# Changing a minibinder against an archaeal N-acetyltransferase

Target, an archaeal N-acetyltransferase: MNLNWVIGLAPKDLDPLWSQAVIDLFMTETKEKYLTSTLRSLPVEPWAANLFLVDGTGPENLQGLMWTSKLSPEIIRVVAFVIRSELQGNGWGSQCWGHFVTAAKQSGFSMVQLEVRSENTRAIEFYKRRGLEVITQIKGYYKSGLGLMMRGPI

Starting binder: MREVSISREYKHYLKRQLKKFLKKFRDFFGDDDDDDDDDLDDFIEEVLKDPDLALKVLRKARKAVKKVGNEELLQQLNILKRFFIGYFFF

Co-folded model of the target and the binder:
């Protein structure tokens, strides 16, 4: 595969084929099941840090995505950050984060916030290496158990 | 950390999603009572001021929706929960 991070579609701009590709990715990697109408309602605006990992131009090879939402003038929230598990550990997440940080800084953000399952130690370590810290625990946020809220500078 | 207000856009999105959900929830659970929108808006403002009330409302709504198996409402609740977390823990 010849994979690249590209500026991706916002949820409201997904056509049916792209919607299905995103739904499949979320189901496979996070066990979150989305209806098309619900997915398209996510309040993520189009911008340069909405990123898709693709091989080619169509949805059939979608391998990862990042969607973000403005929480405040200074804080951007990562709403979704998913990479196929067989591609993890190969630098794709670091590359995405680099693109995200560049775009977020250019837009005036100085902090990032996100939520992660407490069991997802790989993701927690990834975020800790990028300067995020656990700031609170969240009961009932995830169906499977305890969630962690992490925040840090970008 | 210096105090920073949550963005007007984020609060606006949350209010809109909560109102949309509450209207659908009311319609689905069989009450065609014509509660006026001012009462709903007042309730939304109260929920946004009180994280314990917000979580209680979401839990109760989720339990009722899950019992009847309405997947669309359940997913809207999951989206609302994601945005309440950002709102209250900012």
């Amino acid at each position: 595969m010849n994979l690249n991070w590209v500026i991706g579609l916002a949820p409201k701009d997904l056509d049916p084929l792209w919607s299905q590709a995103v739904i499949d990715l979320f189901m496979t990697e996070t066990k979150e099941k989305y209806l098309t109408s619900t997915l398209r309602s996510l309040p993520v605006e189009p911008w340069a840090a909405n990123l898709f990992l693709v091989d080619g131009t169509g949805p059939e090879n979608l391998q990862g995505l990042m969607w973000t939402s403005k929480l405040s003038p200074e804080i951007i929230r990562v709403v979704a950050f998913v990479i196929r598990s067989e591609l993890q550990g190969n630098g794709w997440g670091s590359q995405c984060w680099g693109h995200f940080v560049t775009a977020a800084k250019q837009s005036g953000f100085s902090m990032v916030q996100l939520e992660v399952r407490s069991e997802n130690t790989r993701a927690i370590e990834f975020y800790k290496r990028r300067g995020l810290e656990v700031i609170t625990q969240i009961k009932g946020y995830y169906k499977s158990g305890l969630g962690l809220m992490m925040r840090g500078p970008i | 950390m210096r105090e920073v207000s949550i963005s007007r856009e984020y609060k606006h999105y949350l209010k809109r999603q909560l109102k949309k959900f509450l209207k659908k929830f009311r319609d689905f659970f069989g009450d065609d009572d014509d509660d006026d929108d001012d009462d709903l808006d007042d309730f939304i403002e109260e929920v946004l001021k009180d994280p314990d009330l917000a979580l209680k409302v979401l839990r109760k709504a989720r339990k009722a929706v899950k019992k009847v198996g309405n997947e669309e409402l359940l997913q809207q609740l999951n989206i609302l929960k994601r945005f309440f977390i950002g709102y209250f823990f900012f």

Every structure and binding outcome here is predicted from a modelled interface, not measured.

## Round 1: S5E+G86V

Is S5E+G86V harmful or helpful to the complex?

Prediction: Very helpful, and this becomes the baseline. The starting binder has no reliable pose. Now V86, in binder helix 4, rests against target L71, R77 and E115, while E5, in the N-terminal loop, grazes target L71, S72 and P73. Valine plausibly adds packing surface and restrains the backbone, but neither change is tested alone.

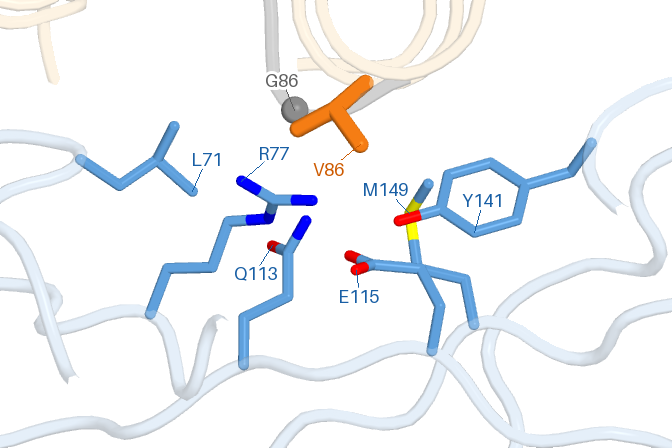
G86V, with the old side chain gray, the new one orange, and target residues including L71, R77 and E115 blue. Throughout, dashed lines are the polar contacts of just the one model drawn; the text follows the consensus of the predictions, so the two can differ.

## Round 2: Q75H+I79R

Does Q75H+I79R favour binding or disfavour it?

Prediction: It strongly disfavours it, leaving no dependable pose. In the baseline's helix 4, Q75 hydrogen-bonds to target T38 and the backbone of target K33 and L35, while I79 packs against target Y34. Histidine may not reproduce the amide's geometry, and arginine puts charge into a nonpolar contact.

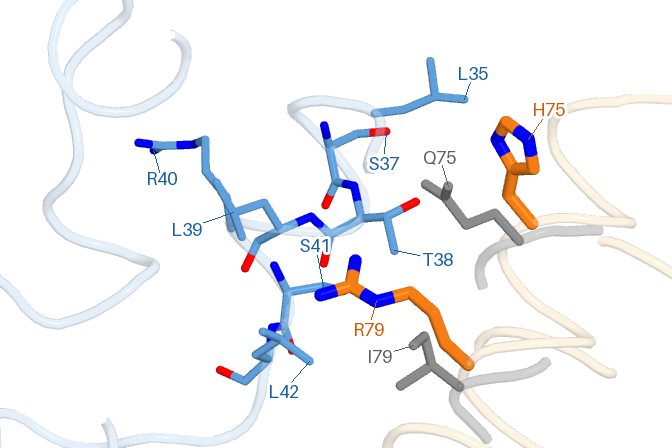
Q75H+I79R laid onto the baseline's pose, near target L35, T38 and L42.

## Round 3: V4I+I6V

Is V4I+I6V neutral for binding?

Prediction: No, it is detrimental. In the binder's N-terminal loop, position 4 only brushes the target either way, but shortening I6 loosens its packing against target L71. That lost nonpolar contact may explain the decline, although contacts also shift elsewhere.

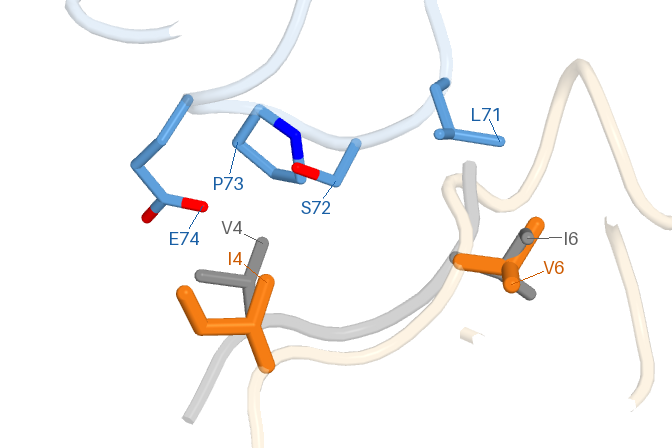
V4I+I6V beside target L71, S72, P73 and E74.

## Round 4: R2K+Y10K+V86T+F90W

Does R2K+Y10K+V86T+F90W outperform the baseline?

Prediction: No, it falls far short, with no trustworthy pose. Binder R2 has no lasting contact, but Y10 in helix 1, V86 in helix 4 and the terminal F90 all lie against target L71. Adding charge, a hydroxyl and extra bulk around this leucine may spoil the fit.

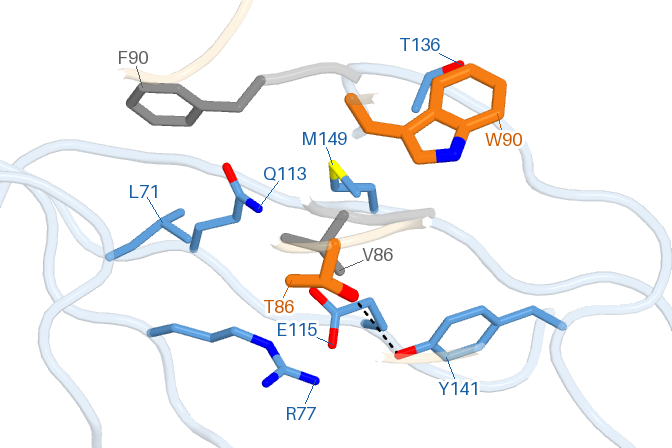
V86T and F90W near target L71, R77, E115 and M149.

## Round 5: E71D+E72M

Would E71D+E72M strengthen the binder's grip?

Prediction: No, it weakens it. In binder helix 4, the shorter D71 no longer reaches target L35. M72 packs against target K33 and L35 but cannot keep glutamate's hydrogen bond to target S37. Binder Q75 also loses its bonds to target L35 and T38, suggesting that the new packing does not repay the polar losses.

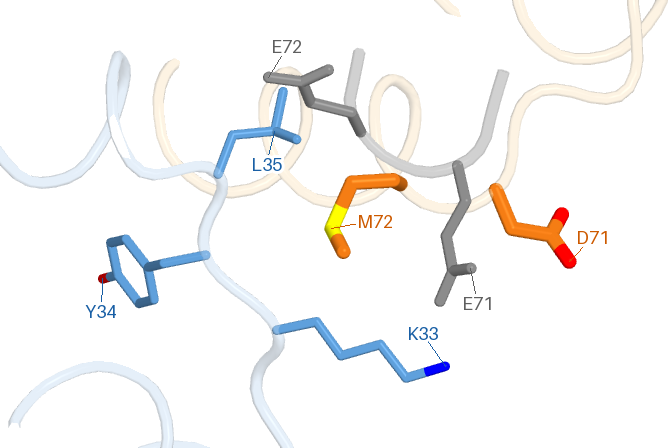
E71D+E72M near target K33, Y34 and L35, with the old binder laid onto the new pose.

## Round 6: Y13H+Q17N+Q76M+F89A

If the baseline acquires Y13H+Q17N+Q76M+F89A, which way does binding move?

Prediction: Upward, and the variant becomes the baseline. In binder helix 1, H13 keeps tyrosine's contact with target P43 and adds a hydrogen bond to target E45. N17 bonds to target S41, where glutamine had no stable partner.

In helix 4, M76 loosens the contact with target T38, and A89 keeps target M149 while giving up target T136 and I138. The new hydrogen bonds may outweigh the lost packing, but the credit cannot be divided.

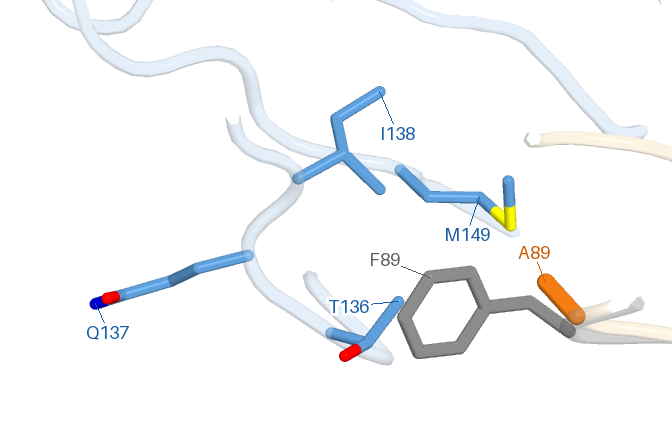
F89A beside target T136, I138 and M149.

## Round 7: H13N+E72M+R82I+I85L

Does H13N+E72M+R82I+I85L help or harm the complex?

Prediction: It harms it badly, and no convincing pose remains. In the baseline, H13 and E72 hydrogen-bond to target E45 and S37, respectively. In binder helix 4, R82 forms a salt bridge with target E32 and bonds to the backbone of target Y141, while I85 packs against target I138 and Y141. Isoleucine can make neither of arginine's polar links, one possible cause among several.

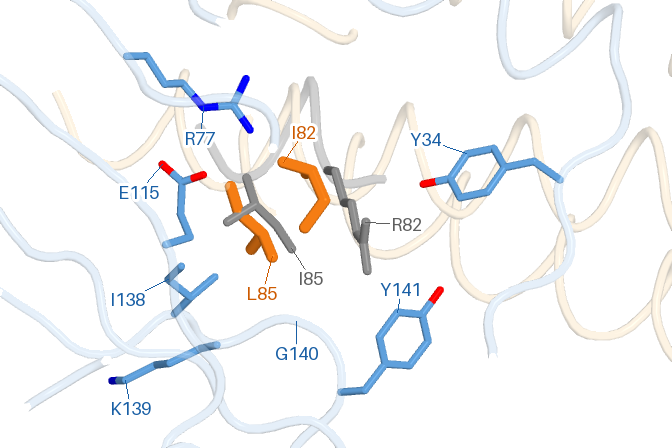
R82I and I85L near target Y34, I138 and Y141.

## Round 8: F83Q+F90N

Is binding favoured or disfavoured by F83Q+F90N?

Prediction: Favoured, and this is the new baseline. Q83, in binder helix 4, retains phenylalanine's contact with target P43. The terminal N90 trades packing against target L71, S72 and I75 for a hydrogen bond to target R151. Binder V4 now meets target I75, and binder K20 bonds to target S41 as binder N17 loosens its hold there. Neither site appears to need an aromatic ring.

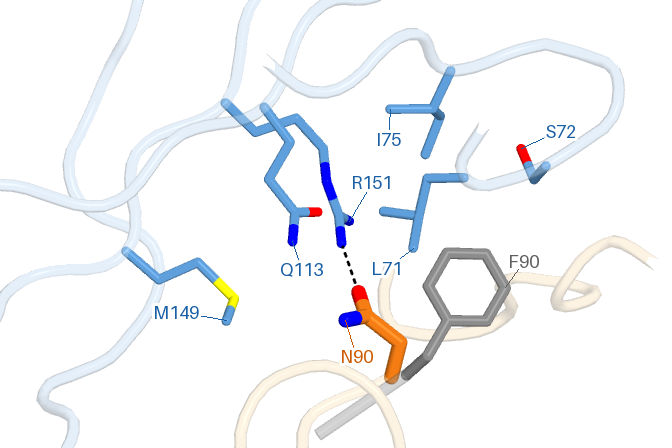
F90N among target L71, S72, I75 and R151.

## Round 9: K20S+K81R

Is K20S+K81R a neutral change?

Prediction: Yes, roughly, so the baseline stays. The short binder S20 loses lysine's hydrogen bond to target S41. In helix 4, R81 keeps the bond to the backbone of target G140, though not the packing, and binder I79 gains contact with target Y34. The K20 bond seems dispensable, unless another effect offsets its loss.

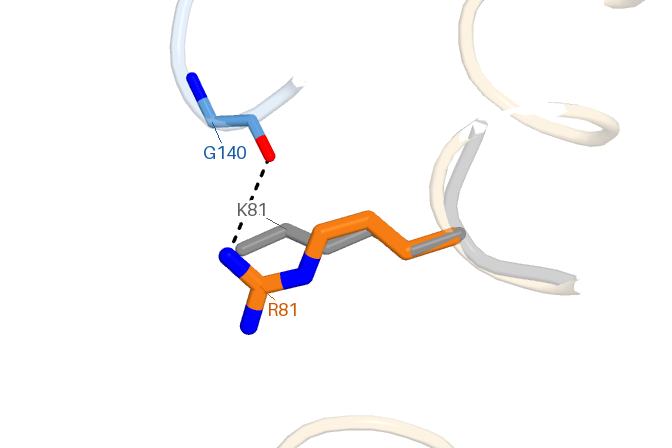
K81R beside target G140.

## Round 10: E71L+R82K

Is it fair to say that E71L+R82K beats the baseline?

Prediction: No, it underperforms. Position 71 of binder helix 4 only skims the target with either side chain. K82 keeps the salt bridge to target E32 and packing against target Y141 but loses the bond to that tyrosine's backbone. Binder K81 and I85 also stop packing against target G140. Arginine's branched tip may serve both partners better than lysine's single amine.

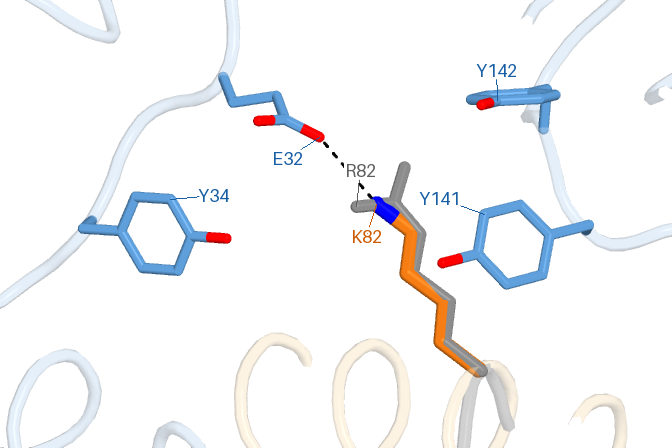
R82K near target E32, Y34 and Y141.

## Round 11: I6P+H13K+K20S+R82K

Would I6P+H13K+K20S+R82K tighten the hold on the target?

Prediction: No, it loosens it, even though K13 in binder helix 1 forms a salt bridge with target E45. Binder S20 loses target S41, and K82 again misses the backbone of target Y141. In the binder's loop, P6 only grazes target L71, and neighbouring S7 loses a hydrogen bond to that leucine's backbone, perhaps because proline constrains the chain.

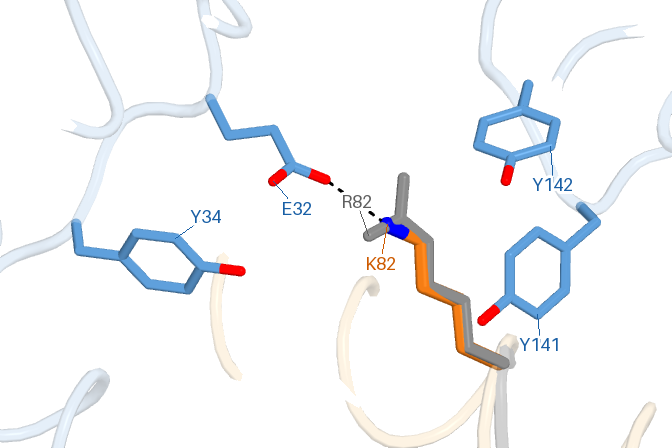
R82K with target E32, Y141 and Y142.

## Round 12: E9P+H13N+E71D+I85D

Where does binding go if the baseline takes on E9P+H13N+E71D+I85D?

Prediction: Sharply downward. In binder helix 1, P9 loses the salt bridge to target K70, and N13 bonds to the backbone of target S41 instead of to target E45. In helix 4, D71 gains a salt bridge with target K33, but D85 sets a charge against target I138 and Y141. That mismatch and a helix-disrupting proline are both plausible costs.

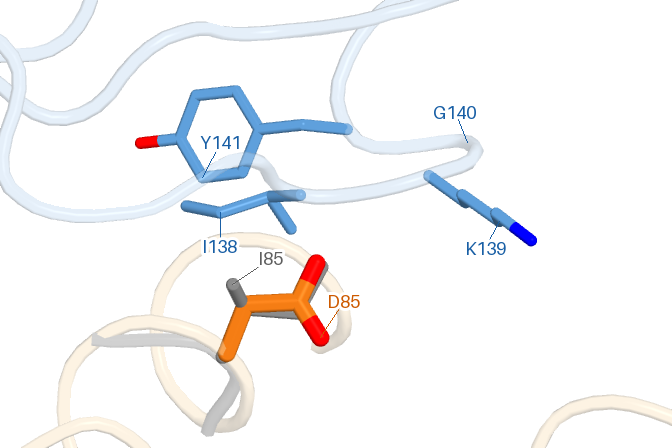
I85D near target I138, G140 and Y141.

## Round 13: V4P+R82L

Is V4P+R82L helpful or harmful?

Prediction: Very harmful. P4, in the binder's loop, keeps valine's contact with target I75. L82 packs against target E115 and Y141 but forfeits the salt bridge to target E32 and the backbone bond to target Y141. Binder E9 also approaches the like-charged target E45. The lost polar links are the likelier explanation.

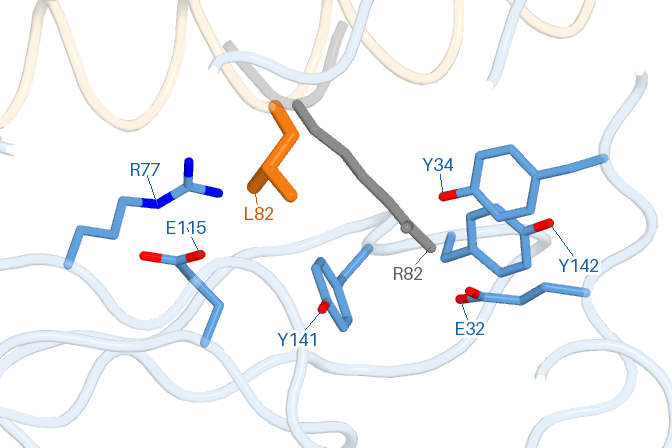
R82L among target E32, E115 and Y141.

## Round 14: R82Q+N90D

Does R82Q+N90D work for binding or against it?

Prediction: Strongly against it. Binder Q82 still lies against target Y141 but makes neither of arginine's polar links, so polarity alone seems insufficient. The terminal D90 loses the bond to target R151 and finds no lasting partner, despite their opposite charges. The contacts do not show why.

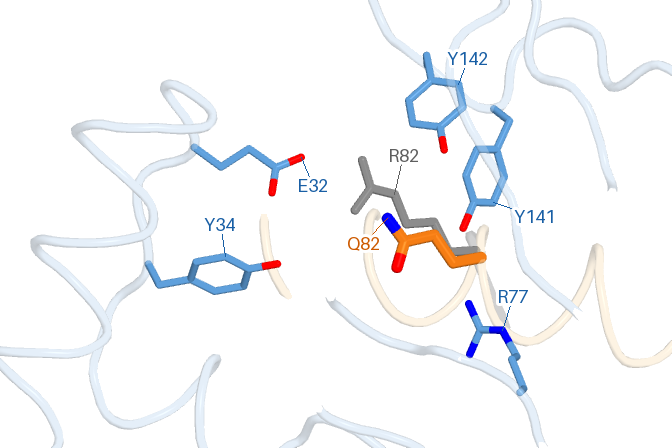
R82Q near target E32, R77 and Y141.

## Round 15: H13Y+N90L

Does H13Y+N90L leave binding unchanged?

Prediction: No, it is detrimental. In binder helix 1, Y13 keeps histidine's contacts with target P43 and E45 and adds target L42. The terminal L90 exchanges the hydrogen bond to target R151 for packing against target L71. Binder I79 and Q83 lose target L42 and P43, respectively, so either crowding by tyrosine or the missing terminal bond could matter.

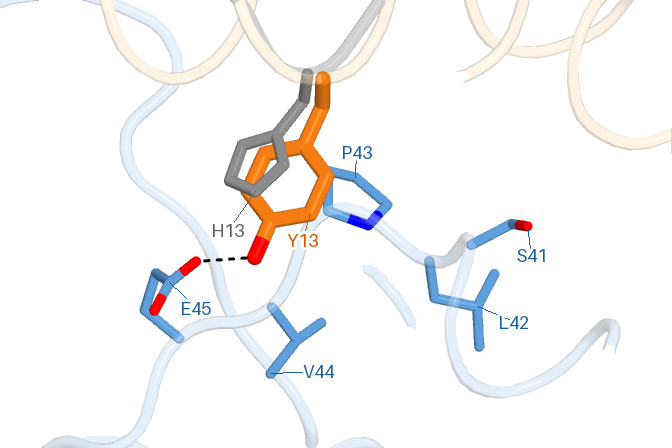
H13Y beside target L42, P43 and E45.

## Round 16: S7Q+Q75E

Does S7Q+Q75E bind better than the baseline?

Prediction: No, it does worse. In the binder's loop, S7 bonds to the backbone of target L71 and packs against target K70 and S72, whereas the longer Q7 keeps none of this. In helix 4, E75 still touches target T38 but loses glutamine's hydrogen bonds, plausibly because a carboxylate cannot donate to backbone carbonyls.

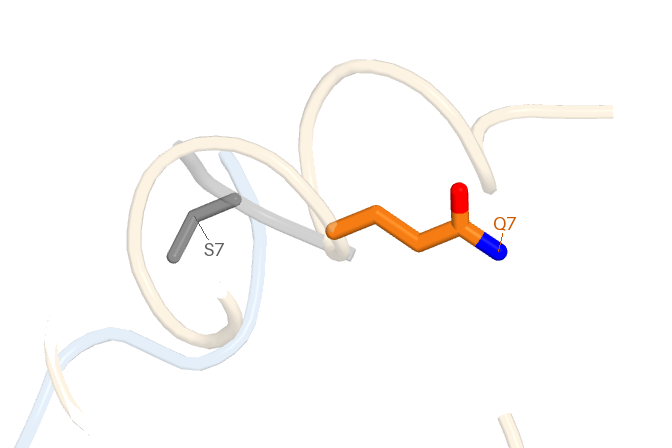
S7Q, with the old binder laid onto the new pose and no target residue near enough to draw.

## What this target wants

The best design is the round 8 baseline, carrying S5E+Y13H+Q17N+Q76M+F83Q+G86V+F89A+F90N. It has a confidently modelled interface and is predicted to bind far better than the start.

Final binder: MREVEISREYKHHLKRNLKKFLKKFRDFFGDDDDDDDDDLDDFIEEVLKDPDLALKVLRKARKAVKKVGNEELLQMLNILKRQFIVYFAN

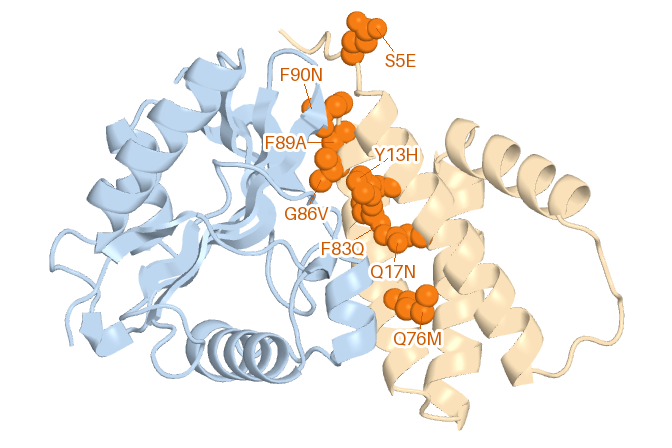
The whole final complex, with the target pale blue, the binder pale orange and side chains that differ from the start as orange spheres.

Because changes come in groups, each preference is an inference. In binder helix 4, the predictions favor arginine at 82, linking target E32 and Y141, and glutamine at 75, bonding to target K33, L35 and T38. Every variant replacing either fares worse. They also favor E72 against target S37, nonpolar I79, I85 and V86 for packing, and a small amide at the terminal position 90, facing target R151.

Toward the binder's N-terminus, the predictions favor I6 and Y10 against target L71, a small S7 at that leucine's backbone, E9 paired with target K70, and H13 against target P43 and E45. Binder positions 20 and 81 appear more tolerant.

The predictions argue against prolines near the N-terminus, charges at binder positions 79 and 85, and trading hydrogen bonds for nonpolar bulk at 72, 82 or 90.